The target is dTDP-4-dehydrorhamnose 3,5-epimerase from Mycobacteriales.

Target sequence: MGYAARFYPQEWDNGELYAAEPYSGIDWPLTDDEAAVAIGDWTDTGDLSFLRKHPGAPAAVKEWPGPFCIRIIAPDGLEVPYLV

Starting minibinder: HLDGVEFRVGVVPSRPGRYVYILQARFEVETREEQRRLRDEAEAELRRRMRALLPDADIKVSLVLERRGNGNIVATVSVYAVINEAQARRVLQ

Computed backbone of the complex, before any changes:
């Protein structure tokens, strides 16, 4: 279909961050332009605030107090990685 | 050595005339020890593949770890580089 953002809440497990069970990724759609901005921000600065503060992001994403990972899912399913 | 590792490749746009070239390896293992060993091997292979096509690229690395319901670990290792439009056309051939 189109691009999407995918949020994974994480938990520490023996010094590494894992997406926690039973959490599945939380997705919300992005337009092509929004995805390009997010990817550009990521590659330029690593800034995730555009995605986390996005109006389409569910409240659970905006309110998560712990560590997390956000990825962009391309239309073909390729997962664009994010580094914090 | 890399049996059971799923490889993916892609190019995504970011800014006008700029793209990100991404090589990914995904695998599922039972233990943290296997995950740590295999992710290093996968990263090394992905770096090698990218250097072969883009010898001057500034290669970045990403790791995402997930647990399955059965307790297994899924790891996604990515290497990526920002490329221009000409490089994007080349790697898509």
């Amino acid at each position: 279909m189109g691009y999407a953002a995918r949020f994974y809440p994480q938990e520490w497990d023996n010094g590494e961050l894992y997406a926690a069970e039973p959490y599945s990724g939380i997705d919300w759609p992005l337009t092509d332009d929004e995805a390009a901005v997010a990817i550009g921000d990521w590659t330029d600065t690593g800034d995730l605030s555009f995605l986390r503060k996005h109006p389409g992001a569910p409240a659970a994403v905006k309110e998560w107090p712990g560590p997390f990972c956000i990825r962009i899912i391309a239309p073909d399913g390729l997962e664009v990685p994010y580094l914090v | 050595h890399l049996d059971g590792v799923e490889f993916r490749v892609g190019v995504v746009p970011s800014r006008p005339g700029r793209y990100v070239y991404i090589l990914q390896a995904r695998f599922e293992v039972e233990t943290r020890e296997e995950q740590r060993r295999l992710r290093d091997e996968a990263e090394a292979e992905l770096r090698r593949r990218m250097r072969a096509l883009l010898p001057d690229a500034d290669i970045k690395v990403s790791l995402v770890l997930e647990r399955r319901g059965n307790g297994n670990i899924v790891a996604t290792v990515s290497v990526y580089a920002v490329i221009n439009e000409a490089q994007a056309r080349r790697v898509l051939q």

Every structure and outcome here is a computational model's view of the interface, and none is a laboratory measurement.

## V20L+I73F

The predicted verdict on V20L+I73F is unchanged binding, so the starting design remains the incumbent. Both swaps enlarge a hydrophobic side chain on a binder strand. L20 still rests on the target's W42, and F73 on its Y18, so the extra bulk finds no new partner.

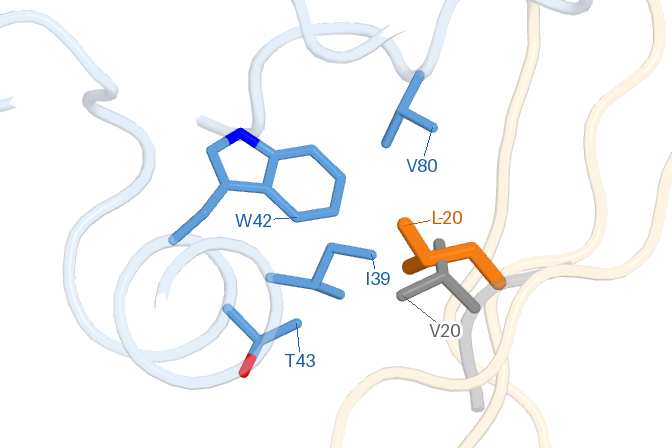
V20L near target I39, W42, T43 and V80, with the old side chain gray, the new one orange and target residues blue. Dashes in these pictures mark polar contacts in a single prediction; the text goes by what most predictions agree on, which may be fewer bonds.

## S62I+I73M

The S62I+I73M variant shows reduced binding in the model, and we drop it. On the binder's third strand, S62 touches the target's P81; isoleucine also reaches W42, Y82 and L83. M73 stays on target Y18. Meanwhile, the binder's helix loses hydrogen bonds to target E16 and N14, which may outweigh the wider packing.

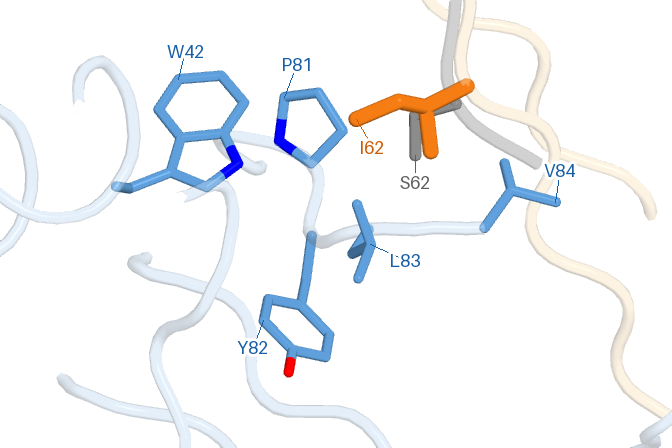
S62I beside target W42, P81, Y82 and L83.

## R15S+I22A

Relative to the incumbent, R15S+I22A weakens the predicted association. R15, on the binder's first strand, forms salt bridges with the target's D41 and D44 and hydrogen-bonds to its G40 backbone. Serine merely grazes G40. On the second strand, alanine gives up I22's packing against target V80 and P81. Either shortening could explain the loss.

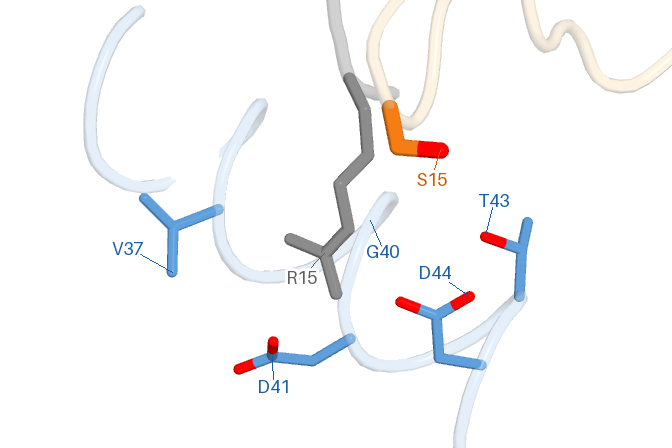
R15S facing target G40, D41 and D44.

## V64F+S78D

If we introduce V64F+S78D, the prediction is a large improvement, and this becomes the incumbent. On the binder's third strand, V64 hardly reaches the target's C69 and R71. Phenylalanine lies against both, and against Y8 and A19 too. On the fourth strand, D78 keeps serine's contact with target P81 and adds a salt bridge to R71.

So one swap covers a broad patch while the other answers its positive charge. Both plausibly help, but this variant cannot divide the credit.

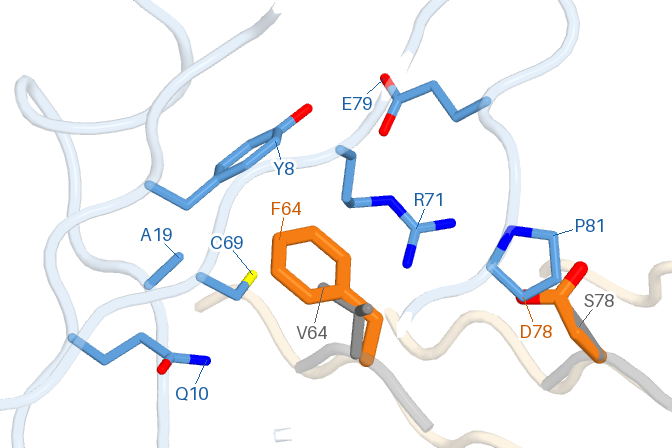
V64F and S78D with target Y8, A19, C69, R71 and P81.

## I22P+R39L

The I22P+R39L variant is predicted to bind far less avidly than the incumbent. Binder position 22 trades the target's V80 and P81 for L78, and proline lacks the backbone NH that a strand uses for pairing. In the binder's helix, L39 cannot replace arginine's salt bridge to target E16, and R36 loses its own bridge there. Both strand distortion and lost charge pairing are possible causes.

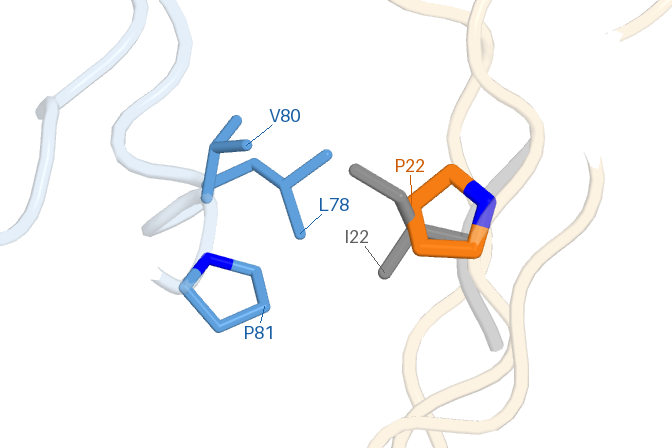
I22P near target L78, V80 and P81.

## S14D+D78S

The computed verdict on S14D+D78S is reduced binding. Reverting binder position 78 removes the salt bridge to the target's R71. D14 keeps serine's contact with target I39, touches G40 and hydrogen-bonds to T43, but its neighbor R15 lets go of G40 and D41. The result fits a useful role for D78, though adding negative charge near an acidic target helix may also hurt.

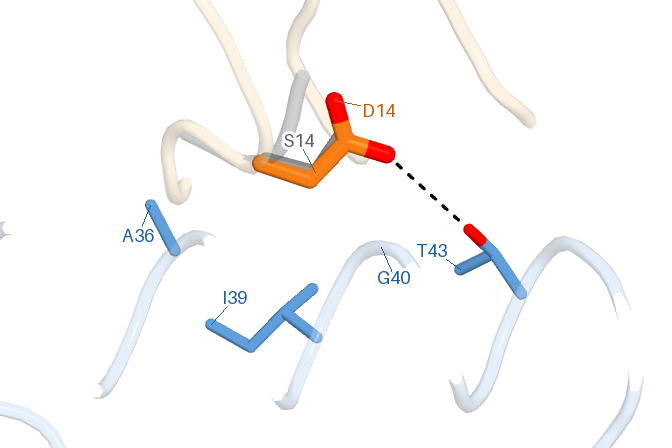
S14D beside target I39, G40 and T43.

## I22S+Y80G

The I22S+Y80G variant shows sharply reduced predicted binding. Y80, on the binder's fourth strand, covers the target's W42 and P81, whereas glycine makes no lasting contact. S22 retains target P81 but loses V80. Together the swaps strip cover from a hydrophobic surface, and glycine may loosen the sheet as well.

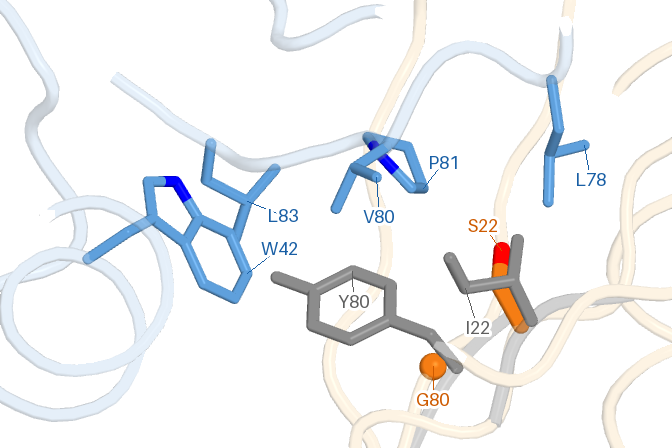
I22S and Y80G opposite target W42, V80 and P81.

## E66I+Y80L

Relative to the incumbent, E66I+Y80L leaves the predicted association about the same, and we carry neither forward. The binder's L80 meets target W42 and P81 just as tyrosine does, suggesting that hydrophobic bulk can serve here without a ring. Position 66, on the binder's third strand, only brushes the target with either side chain.

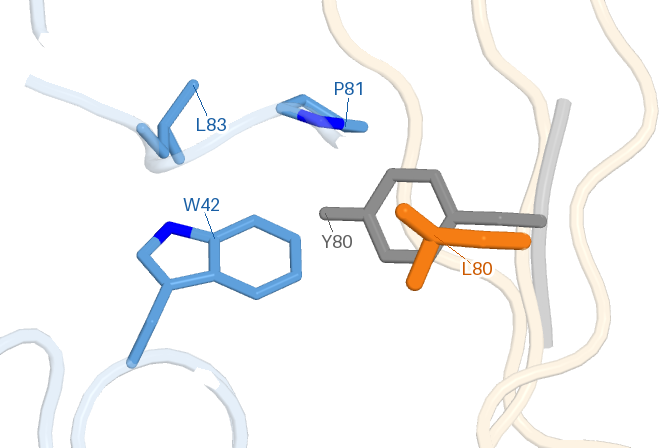
Y80L against target W42 and P81.

## R32Q+E66L

With R32Q+E66L, the model expects no real change in binding, so the incumbent stays. In the binder's helix, Q32 gives up arginine's salt bridge to target D13 but hydrogen-bonds to N14 and Y18, perhaps a fair exchange. L66 settles against target A19 and E21 without any net benefit.

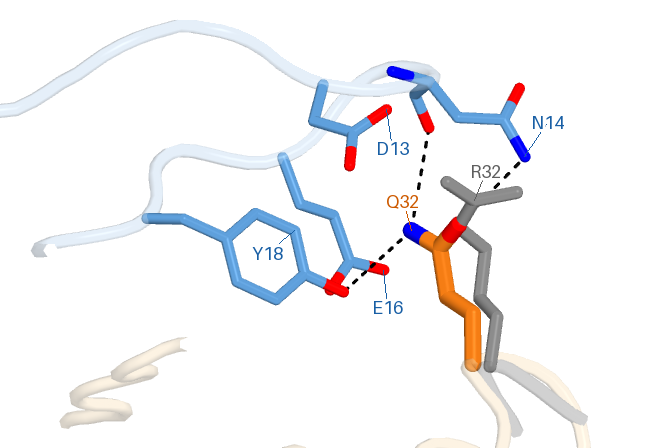
R32Q among target D13, N14 and Y18.

## R36Y+L65E

The R36Y+L65E variant is predicted to bind about as well as the incumbent, and we set it aside. The binder's Y36 replaces a salt bridge to target E16 with a hydrogen bond and packing. E65 brings a like charge near E16, yet keeps leucine's contact with target Y18 and its backbone hydrogen bond to A19. That bond needs no particular side chain, which may explain the tolerance.

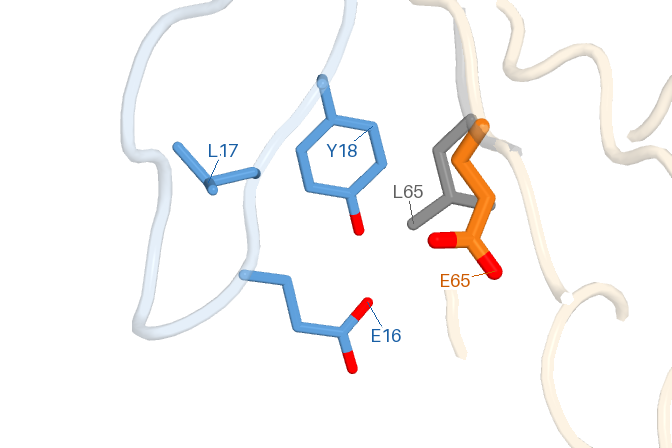
L65E next to target E16 and Y18.

## V12F+S62V

The predicted verdict on V12F+S62V is improved binding, and we have a new incumbent. On the binder's first strand, V12 touches the target's I39 and V80. Phenylalanine keeps these and extends to Y3, A74 and L78, a hydrophobic patch well suited to a ring. V62 exchanges serine's hydrogen bond to the target's Y82 backbone for packing on P81. Nearby, binder R8 gains a salt bridge to target D76. Any of these could contribute.

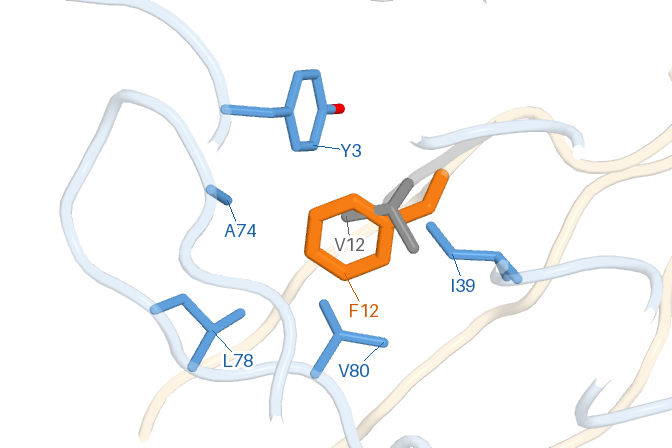
V12F among target Y3, I39, A74, L78 and V80.

## F12V+F64I

The F12V+F64I variant shows much weaker binding in the model. The binder's V12 holds only target V80, while I64 keeps C69 and R71 but loses Y8 and A19. Both replacements are still hydrophobic, so the rings' size and shape seem to matter, although we cannot say which ring matters more.

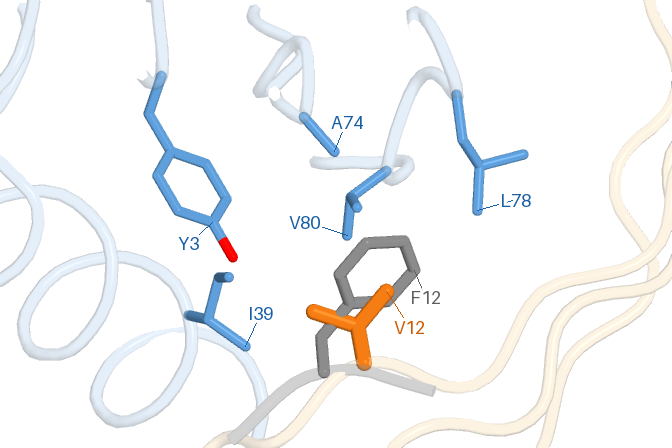
F12V with target Y3, I39, A74, L78 and V80.

## R15Y+R68Y

Relative to the incumbent, R15Y+R68Y weakens the computed association. The binder's Y15 touches target G40 and hydrogen-bonds to D41, but a neutral ring cannot reproduce arginine's salt bridges to D41 and D44. Binder position 68 skims the target both before and after, making the lost charge at 15 the likelier cause.

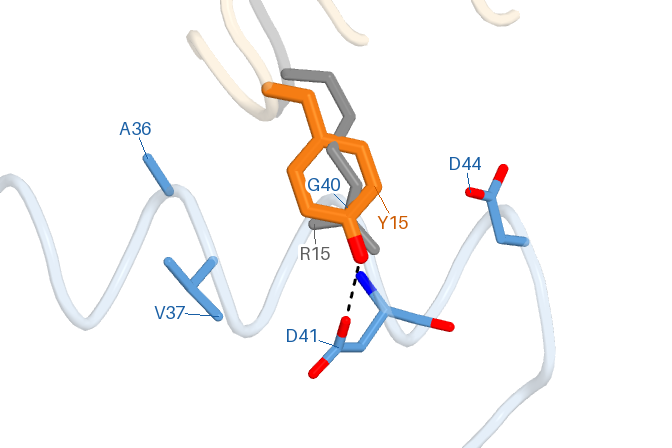
R15Y facing target G40, D41 and D44.

## V62S+E66S

If we introduce V62S+E66S, predicted binding suffers. The binder's S62 still touches target P81, and S66 now rests on A19, although binder V20 slips off target T43. Serine offers less hydrophobic surface than valine and favors strands less, but the contacts do not clearly explain this result.

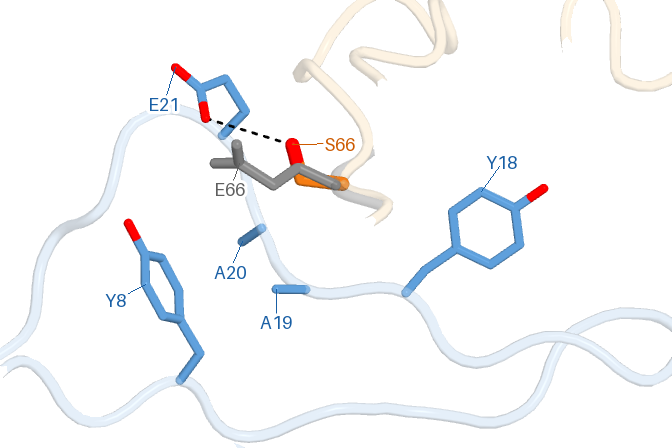
E66S near target Y18, A19 and E21.

## P13R+Y80H

The P13R+Y80H variant is expected to bind less avidly than the incumbent. Binder position 13 remains at the fringe near target A36, and H80, like tyrosine, lies on target W42. The visible damage is at binder R15, which loses contacts with target V37, G40 and D41. Proline may help position that stretch of strand, or histidine may be too polar for W42.

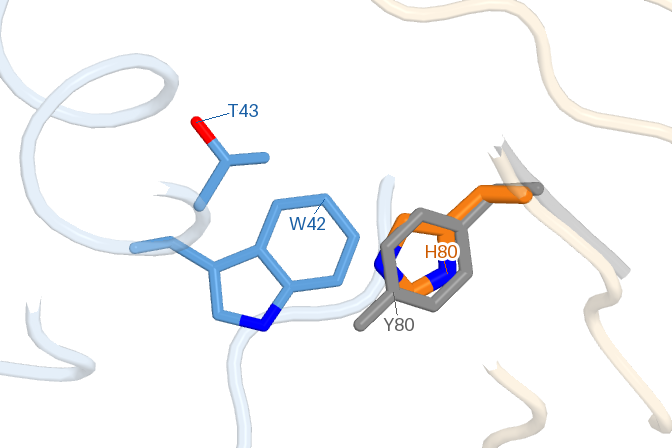
Y80H beside target W42 and T43.

## R15F+F64L

The model's verdict on R15F+F64L is reduced binding. The binder's F15 lies against target G40, D41 and D44, but without arginine's salt bridges or hydrogen bonds. L64 keeps target Y8 and R71 while losing A19 and C69. Once more, losses of charge at 15 and of the ring at 64 accompany a weaker prediction.

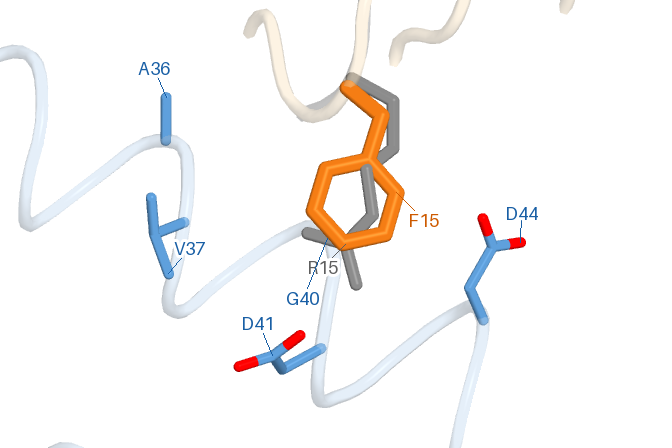
R15F against target G40, D41 and D44.

## S14H+E66D

The S14H+E66D variant shows a large drop in predicted binding. The binder's H14 leaves target I39 for G40 and T43, hydrogen-bonding to the latter, while D66 touches A19. Binder R18 loses its salt bridge to target D44, and R15 its hydrogen bond to V37. A larger residue at 14 may unsettle these neighbors, and aspartate suits strands poorly, but the size of the drop is not fully explained.

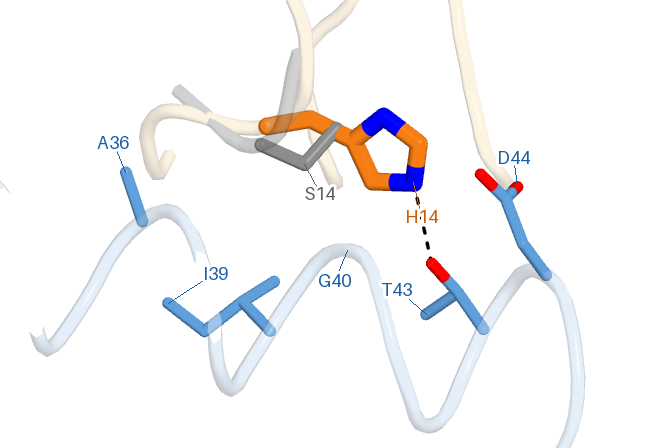
S14H near target I39, G40, T43 and D44.

## What this target wants

The best design carries V12F+S62V+V64F+S78D and is predicted to bind far better than the start.

Final sequence: HLDGVEFRVGVFPSRPGRYVYILQARFEVETREEQRRLRDEAEAELRRRMRALLPDADIKVVLFLERRGNGNIVATVDVYAVINEAQARRVLQ

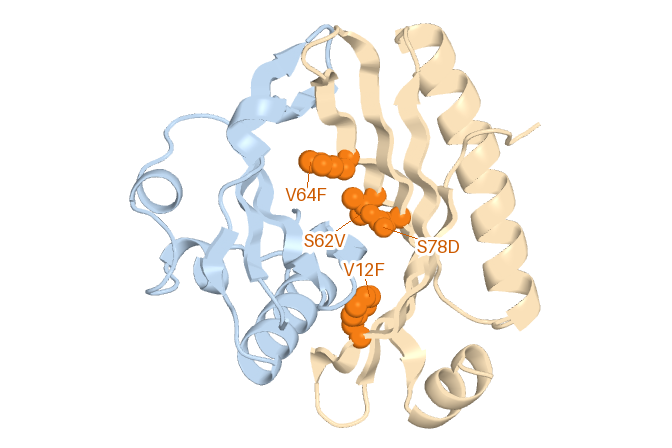
The final complex, with the target pale blue, the binder pale orange and side chains that differ from the start as orange spheres.

Because the swaps come in pairs, individual preferences are inferences. The predictions favor two aromatic anchors on the binder: F12 on the target patch around I39, L78 and V80, and F64 across target Y8, A19, C69 and R71. They also favor complementary charges, with binder D78 beside target R71, and R15 and R18 facing the acidic helix that bears D41 and D44.

Binder positions 22, 62 and 80 appear to want hydrophobic side chains against target W42, V80 and P81: isoleucine at 22, valine at 62, and tyrosine or leucine at 80. The binder's third strand keeps its backbone pairing with target A19, while its helix offers polar partners to target D13 and E16, with some freedom at 32 and 36.

The predictions argue against shrinking the anchors, neutralizing R15, replacing S14 with aspartate or histidine, and putting proline at 22 or glycine at 80. Above all, an added contact is not enough if it disturbs the ones around it.